Side-chain changes in a minibinder against bacterial ribosomal protein bS6

The only tryptophan in this sequence of bS6, a protein of the bacterial small ribosomal subunit, lies on a beta strand at the site covered by a 72-residue helical minibinder. All structures and binding outcomes here come from computation, and none has been measured.

Target sequence: MKTKTTKATKTVKISKEIKTAETKPVVGVAHQYELVVVYPSSENELGAEKLISEKCKKRSLKVVSVDKWGTKTMAYEIKKQSRGYYLKLVIEGAAEAVQLLEKDLQMDDTMLRFLLIRI

Starting binder: NPYQEVLILILNLLMEYEERKKEGKKVMKKIEKELKKILKEFRKIYLRYIKEGKEPPSPEEMKKYIEKWLNQ

Modelled complex:
């Protein structure tokens, strides 16, 4: 069976994009994720928490909880640092938004490491 | 908190293995995927044990398991 979708709808969607510049994210996304981040110990804990929380909010992800694990000695040096500041967050949102956040974190030069798991 | 200790252990192992980038990017992705899988299983067990009032596996037991897996 060969079924082909026409291309006619692309033009209409571009015009619609201009009309709906102020669109809120869809409600009803049920997925929660655990995010652990490690920042350089030179960052104060308020700065680190603010940085990661702002990144989540920019992607329309709800920060459900923040758990401050504090500064801990790492098993080895990363970027000449032997200690890192550890944070664990629970975030909630669409899988699409989380994928975007993950890419943002991969490109973030200020972060030493992160671990993101759907729960 | 045993769960927190296991999360930190896994993060530190990932950072340690990243230092050994000579093993290649494909190997690192495989290690990360396996460690995430182990963590997800531990989280399920941990939460179930807490709800049932049982003692979950200790961080040391998890460390020994992970190290055996990583060393062969």
């Amino acid at each position: 069976m060969k079924t082909k979708t026409t291309k006619a709808t692309k033009t209409v969607k571009i015009s619609k994009e201009i009309k709906t510049a102020e669109t809120k994210p869809v409600v009803g996304v049920a997925h929660q994720y655990e995010l652990v981040v490690v920042y350089p110990s030179s960052e104060n804990e308020l700065g680190a928490e603010k940085l990661i929380s702002e990144k989540c909010k920019k992607r329309s992800l709800k920060v459900v909880s923040v758990d401050k694990w504090g500064t801990k000695t790492m098993a080895y040096e990363i970027k000449k640092q032997s200690r890192g500041y550890y944070l664990k967050l629970v975030i909630e949102g669409a899988a699409e938004a989380v994928q975007l956040l993950e890419k943002d974190l991969q490109m973030d030069d200020t972060m030493l490491r992160f671990l993101l798991i759907r729960i | 908190n045993p769960y927190q200790e296991v999360l930190i252990l896994i993060l530190n192992l990932l950072m340690e293995y990243e230092e050994r980038k000579k093993e290649g990017k494909k190997v690192m992705k495989k290690i990360e995927k396996e460690l995430k899988k182990i963590l997800k299983e531990f989280r399920k067990i941990y939460l179930r044990y807490i709800k049932e009032g049982k003692e979950p596996p200790s961080p040391e037991e998890m460390k020994k398991y992970i190290e055996k897996w990583l060393n062969q």

Each mutant is made from, and compared with, the template, meaning the best design so far. Changes are always in the binder.

1. Assuming the binder acquires leucine 11 to serine, glutamate 18 to aspartate and lysine 36 to leucine, the complex is predicted to be far less stable. In the template, Leu11 rests against target Val38, Tyr86 and Arg113, Glu18 forms a salt bridge with that arginine, and Lys36 touches target Leu115. The mutant has no reliable placement. Lost hydrophobic bulk or a shorter acid could be responsible, but the effects cannot be separated.

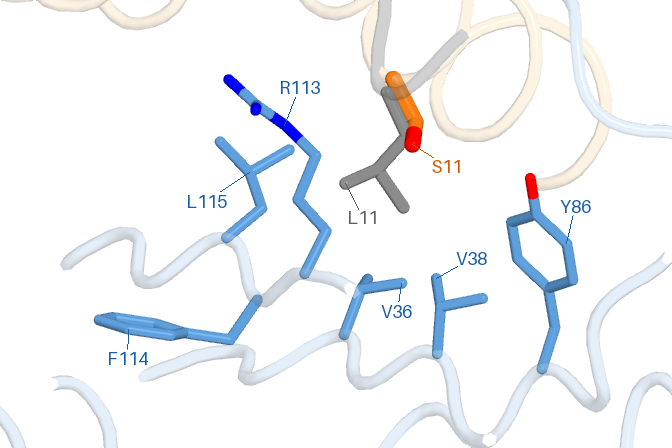
Leucine 11 to serine, with the old side chain gray, the new one orange and target residues, including Val38, Tyr86 and Arg113, blue. These views use one predicted model apiece and draw its polar contacts as dashes; the description keeps to bonds found in a majority of the models.

2. Leucine 7 to methionine seems to help predicted binding. Leu7, on the first helix, touches target Trp69, while Met7 also reaches target Val36, probably because it is longer and more flexible. Binder Lys36 also gains contact with target Ile117. This becomes the template.

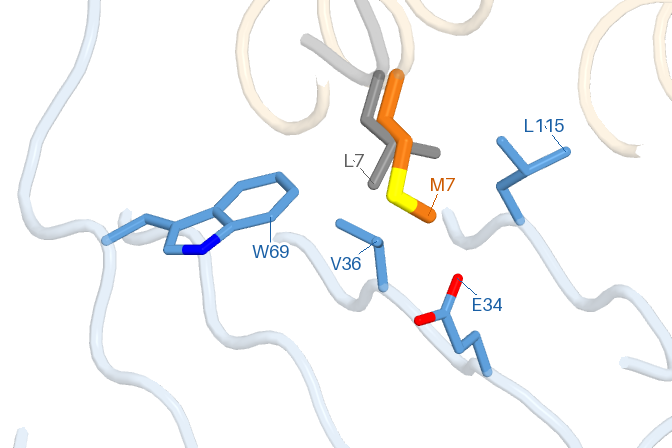
Leucine 7 to methionine, with target Val36 and Trp69.

3. Applied together, methionine 15 to leucine and arginine 20 to isoleucine are predicted to benefit binding. Position 15 trades target Met74 for Tyr76 and keeps Ile78 and Arg113, while position 20 stays against Tyr76. Binder Leu11 loses its contact with target Arg113. Compact hydrophobic side chains may suit the loop carrying Tyr76, though neither change earns the credit alone. Both carry forward.

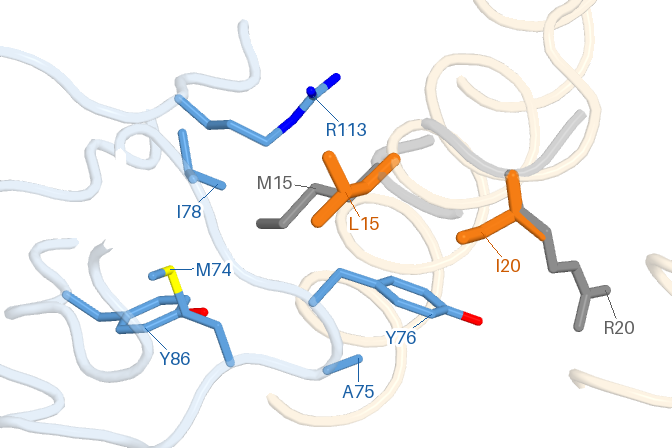
Methionine 15 to leucine and arginine 20 to isoleucine, with target Met74, Tyr76, Ile78 and Arg113.

4. If isoleucine 8 is changed to valine, the binder is expected to bind about equally well. The smaller side chain keeps target Trp69 and Lys72 but loses Tyr86, suggesting that this last contact contributes little. The template keeps Ile8.

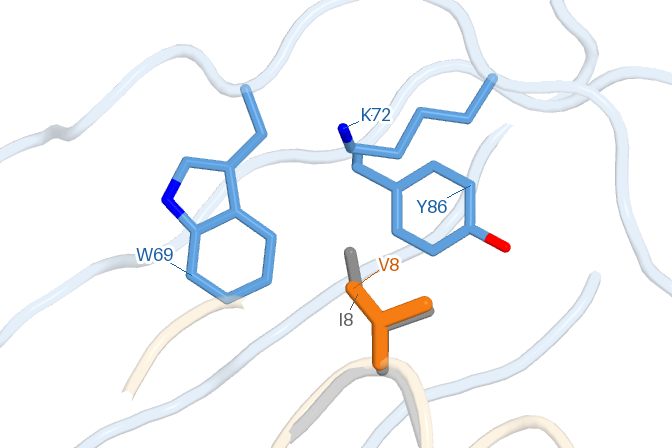
Isoleucine 8 to valine, with target Trp69, Lys72 and Tyr86.

5. Once methionine 7 is changed to glutamine, the binder is predicted to bind more tightly. Gln7 still lies against target Val36 and Trp69 and adds a hydrogen bond to target Glu34. An amide on a chain of similar length plausibly suits this partly polar patch, although the whole binder also shifts. This is the new template.

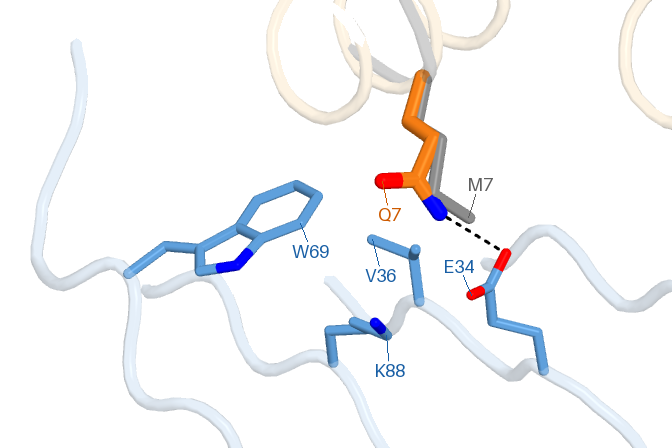
Methionine 7 to glutamine, with the old binder laid onto the new pose beside target Glu34, Val36 and Trp69.

6. With glutamate 16 to tryptophan and leucine 39 to methionine, the modelled complex is much less stable. Template Glu16 lies against target Tyr76, and Leu39, on the second helix, against target Leu115 and Ile117. No dependable pose emerges, and either altered fit could be the cause. The template stays.

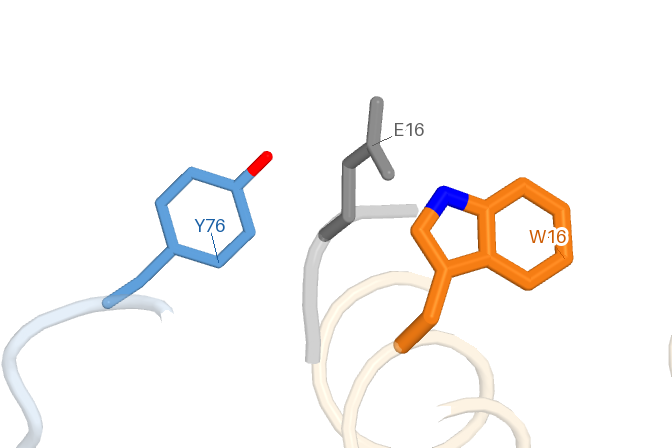
Glutamate 16 to tryptophan, overlaid on the template pose beside target Tyr76.

7. Leucine 39 to glutamine seems to hurt predicted binding severely. It puts a polar amide where leucine meets target Leu115 and Ile117, and the binder has no convincing placement. That patch probably needs a hydrophobic partner, so Leu39 remains the better fit.

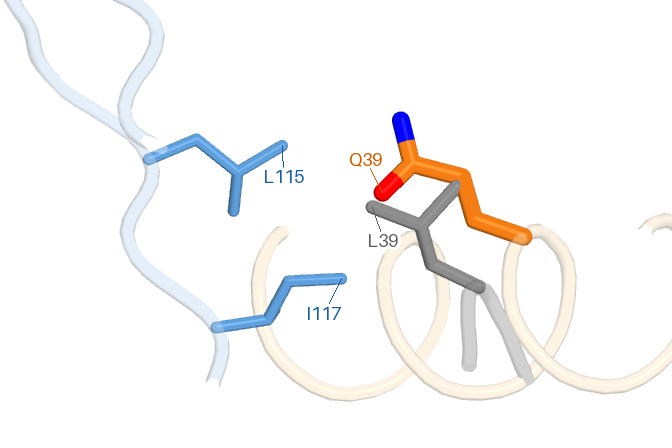
Leucine 39 to glutamine, overlaid on the template pose beside target Leu115 and Ile117.

8. In this binder, isoleucine 20 to valine is predicted to be strongly detrimental. Ile20 touches target Tyr76, as the earlier arginine does. Valine may be too short to reach, but that hardly explains so large a drop, and its own contacts are uncertain.

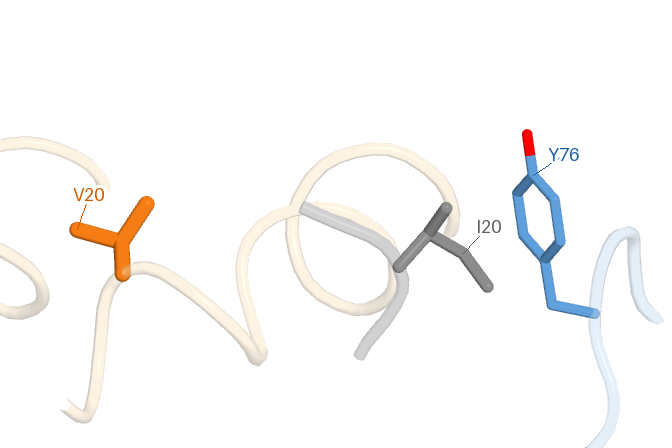
Isoleucine 20 to valine, overlaid on the template pose beside target Tyr76.

9. If asparagine 12 is changed to leucine, computed binding is far worse. Asn12 only grazes target Tyr76 and Tyr86 in the template, though it hydrogen bonds to Tyr86 in the starting design. A small polar residue may fit best, but these light contacts do not explain the loss of a clear pose.

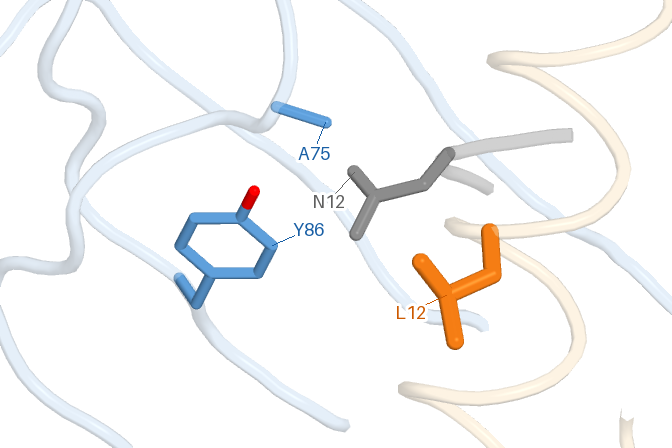
Asparagine 12 to leucine, overlaid on the template pose beside target Ala75 and Tyr86.

10. Once it carries leucine 11 to isoleucine, lysine 40 to histidine and tyrosine 65 to leucine, the binder is predicted to bind much more loosely. Template Leu11 nestles among target Val36, Val38, Tyr86, Arg113, Phe114 and Leu115. Binder Lys40 touches target Ile117, while Tyr65, on the third helix, has no consistent partner. Branching nearer the backbone may fit poorly at position 11, but the mutant's placement is unresolved and any of the changes could matter.

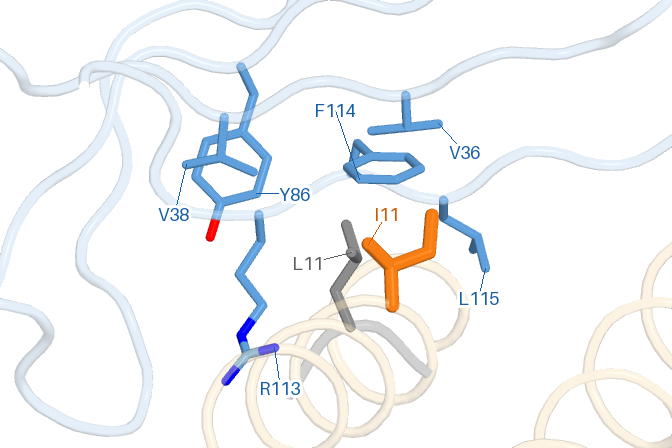
Leucine 11 to isoleucine, overlaid on the template pose beside target Val36, Val38 and Tyr86.

11. Assuming the binder acquires tyrosine 3 to histidine, the complex is expected to be far less stable. Tyr3 leans on target Glu34 and hydrogen bonds to it. Histidine probably cannot match the reach of the phenolic hydroxyl, though there is no trustworthy pose to check.

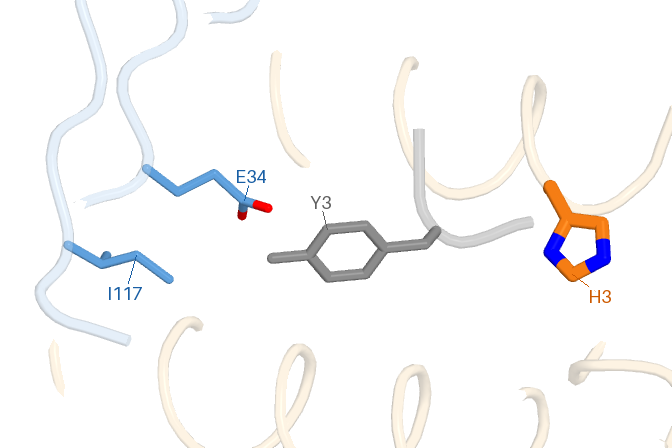
Tyrosine 3 to histidine, overlaid on the template pose beside target Glu34 and Ile117.

12. Arginine 43 to leucine seems to hurt modelled binding badly. Arg43 forms a salt bridge with target Glu34 and touches target Ile119. Leucine cannot pair with that charge, which may be why no clear binding mode remains.

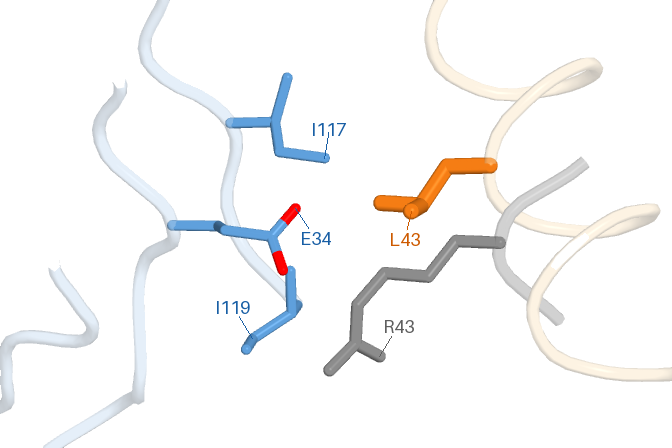
Arginine 43 to leucine, overlaid on the template pose beside target Glu34 and Ile119.

13. Together, glutamine 7 to asparagine, glutamate 16 to asparagine and lysine 44 to tryptophan are predicted to be highly detrimental. In the template, Gln7 hydrogen bonds to target Glu34, Glu16 touches target Tyr76, and Lys44 touches target Ile18. A shorter amide at position 7 may miss its partner, but that change is not isolated and the new contacts are uncertain.

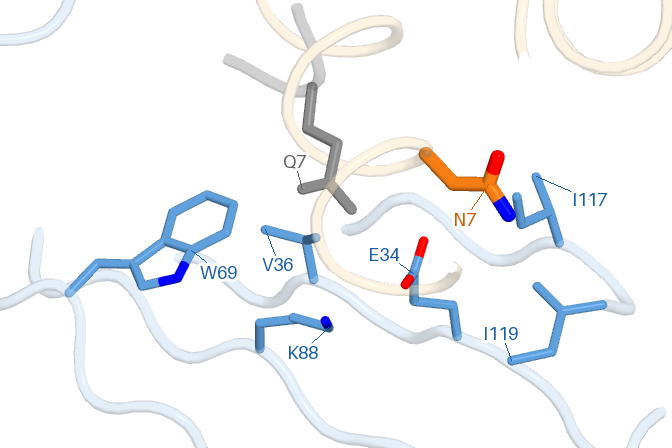
Glutamine 7 to asparagine, overlaid on the template pose beside target Glu34, Val36 and Trp69.

14. If tyrosine 3 goes to tryptophan and arginine 48 to proline, the binder is expected to bind far worse. The changes remove the hydroxyl that bonds to target Glu34 and the charge that pairs with target Glu17. Proline may also disrupt the second helix. Any of these could leave the binder without a settled position.

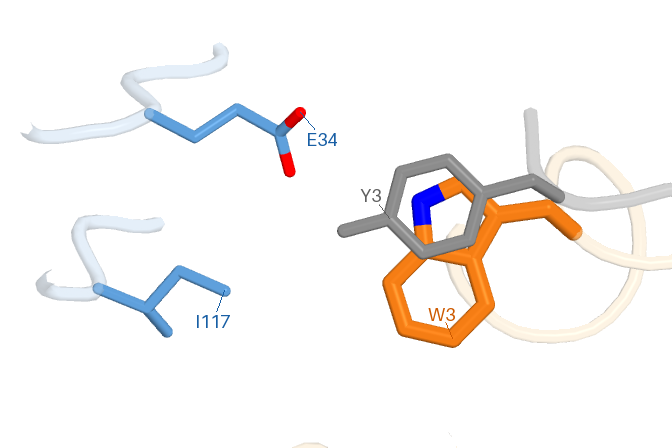
Tyrosine 3 to tryptophan, overlaid on the template pose beside target Glu34 and Ile117.

15. With lysine 36 to arginine and glutamate 41 to leucine in place, predicted binding is much looser. Template Lys36 pairs with target Glu102, lies along target Leu115 and Ile117, and hydrogen bonds to the backbone of target Leu116. Binder Glu41 only brushes target Ile14 and Ser15. The broader tip of arginine is the likelier culprit, although the mutant gives no firm pose to confirm it.

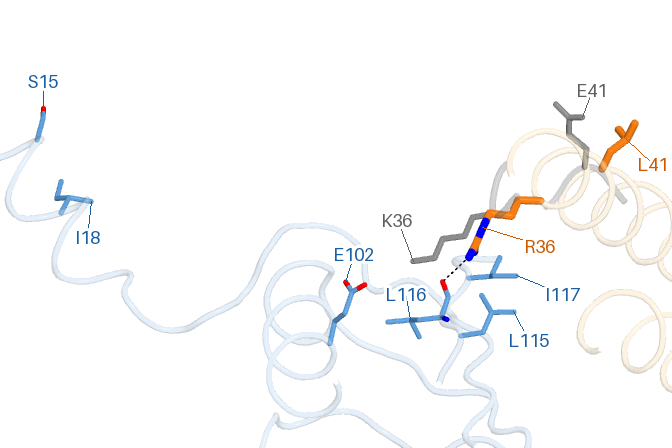
Lysine 36 to arginine and glutamate 41 to leucine, with target Ser15, Glu102, Leu115 and Leu116.

16. Given isoleucine 10 to glutamate, the computed complex is far less stable. Ile10 sits against target Leu115, whereas the mutant cannot be placed reliably. Burying a carboxylate against a hydrophobic side chain is probably costly.

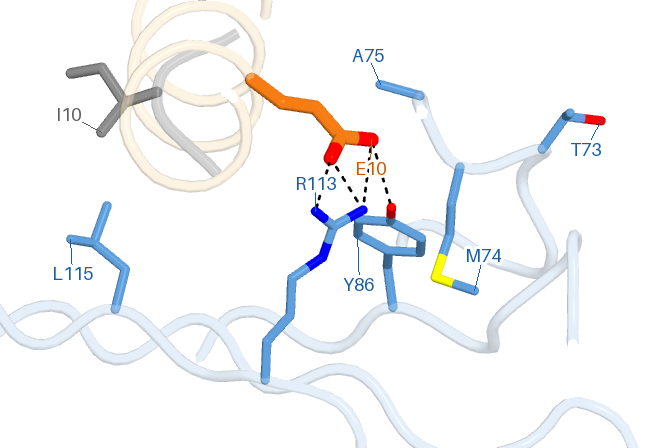
Isoleucine 10 to glutamate, with target Tyr86, Arg113 and Leu115.

17. Glutamate 16 to tyrosine with glutamate 41 to methionine seems to hurt predicted binding greatly. Template Glu16 rests on target Tyr76, Glu41 is peripheral, and the mutant's contacts are unresolved. Every replacement of Glu16 so far fares badly, but always alongside other changes, so its importance is only suggested.

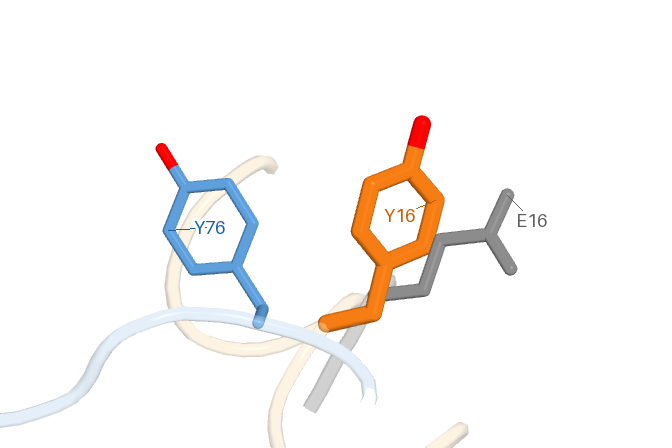
Glutamate 16 to tyrosine, with target Tyr76.

18. Applied to the binder, leucine 11 to phenylalanine and glutamate 34 to leucine are predicted to be very detrimental. The binder's own Glu34 has no lasting target contact, so suspicion falls on the ring crowding Leu11's place among target Val36, Val38 and Tyr86. No credible pose settles this. The template is still mutant 5.

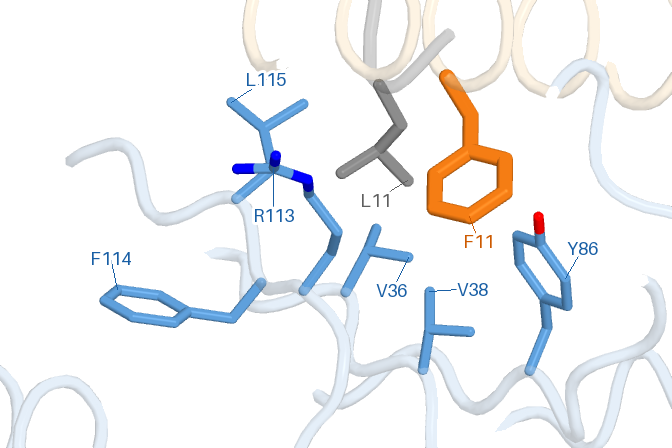
Leucine 11 to phenylalanine, overlaid on the template pose beside target Val36, Val38 and Tyr86.

19. If glutamine 4 goes to glutamate, leucine 15 to methionine and phenylalanine 42 to tyrosine, the binder is predicted to bind better. Glu4 stays against target Trp69 but loses the hydrogen bond to it and sits near the like charge of target Asp67. Met15 swaps target Tyr76 for Met74, keeping Ile78 and Arg113. Position 42 has no consistent target contact either way. Elsewhere, binder Gln7 gains a hydrogen bond to target Lys88, and binder Ile20 reaches target Ile78. These gains may outweigh the repulsion, but no single change can be credited. All three are kept.

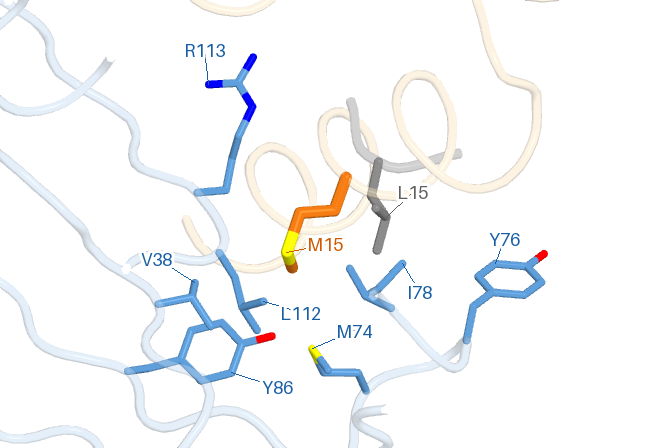
Leucine 15 to methionine, with target Met74, Tyr76, Ile78 and Arg113.

The best design overall is mutant 19, predicted to bind far better than the start: NPYEEVQILILNLLMEYEEIKKEGKKVMKKIEKELKKILKEYRKIYLRYIKEGKEPPSPEEMKKYIEKWLNQ

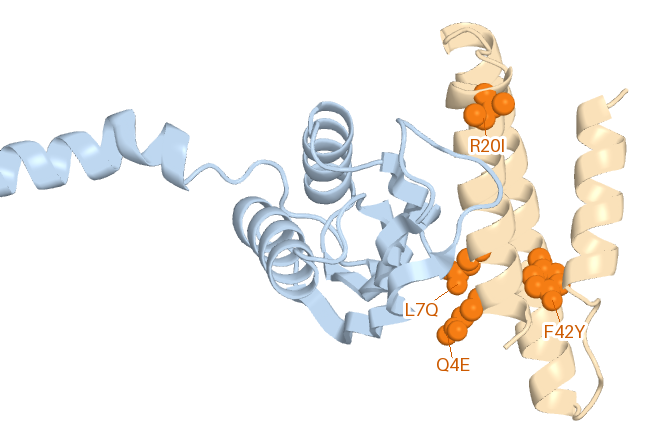
The final complex, with the target pale blue, the binder pale orange and side chains that differ from the start as orange spheres.

The predictions favor a hydrophobic center against the target's strands: leucine at binder position 11, with Ile10 and Leu39 covering target Leu115. Position 8 accepts isoleucine or valine. Along the target loop from Met74 to Ile78, they favor methionine or leucine at binder position 15, isoleucine at 20 and, less certainly, glutamate at 16.

Around that center, they favor polar side chains of matching reach. Binder Tyr3, Gln7 and Arg43 converge on target Glu34, Asn12 meets target Tyr86, Lys36 pairs with target Glu102, and Glu18 and Glu32 pair with target Arg113. Single changes argue against glutamate at 10, glutamine at 39, shorter side chains at 3 or 20, and leucine at 12 or 43. Reshaping Leu11 or replacing Lys36 also looks unfavorable, though that evidence comes only from combined changes.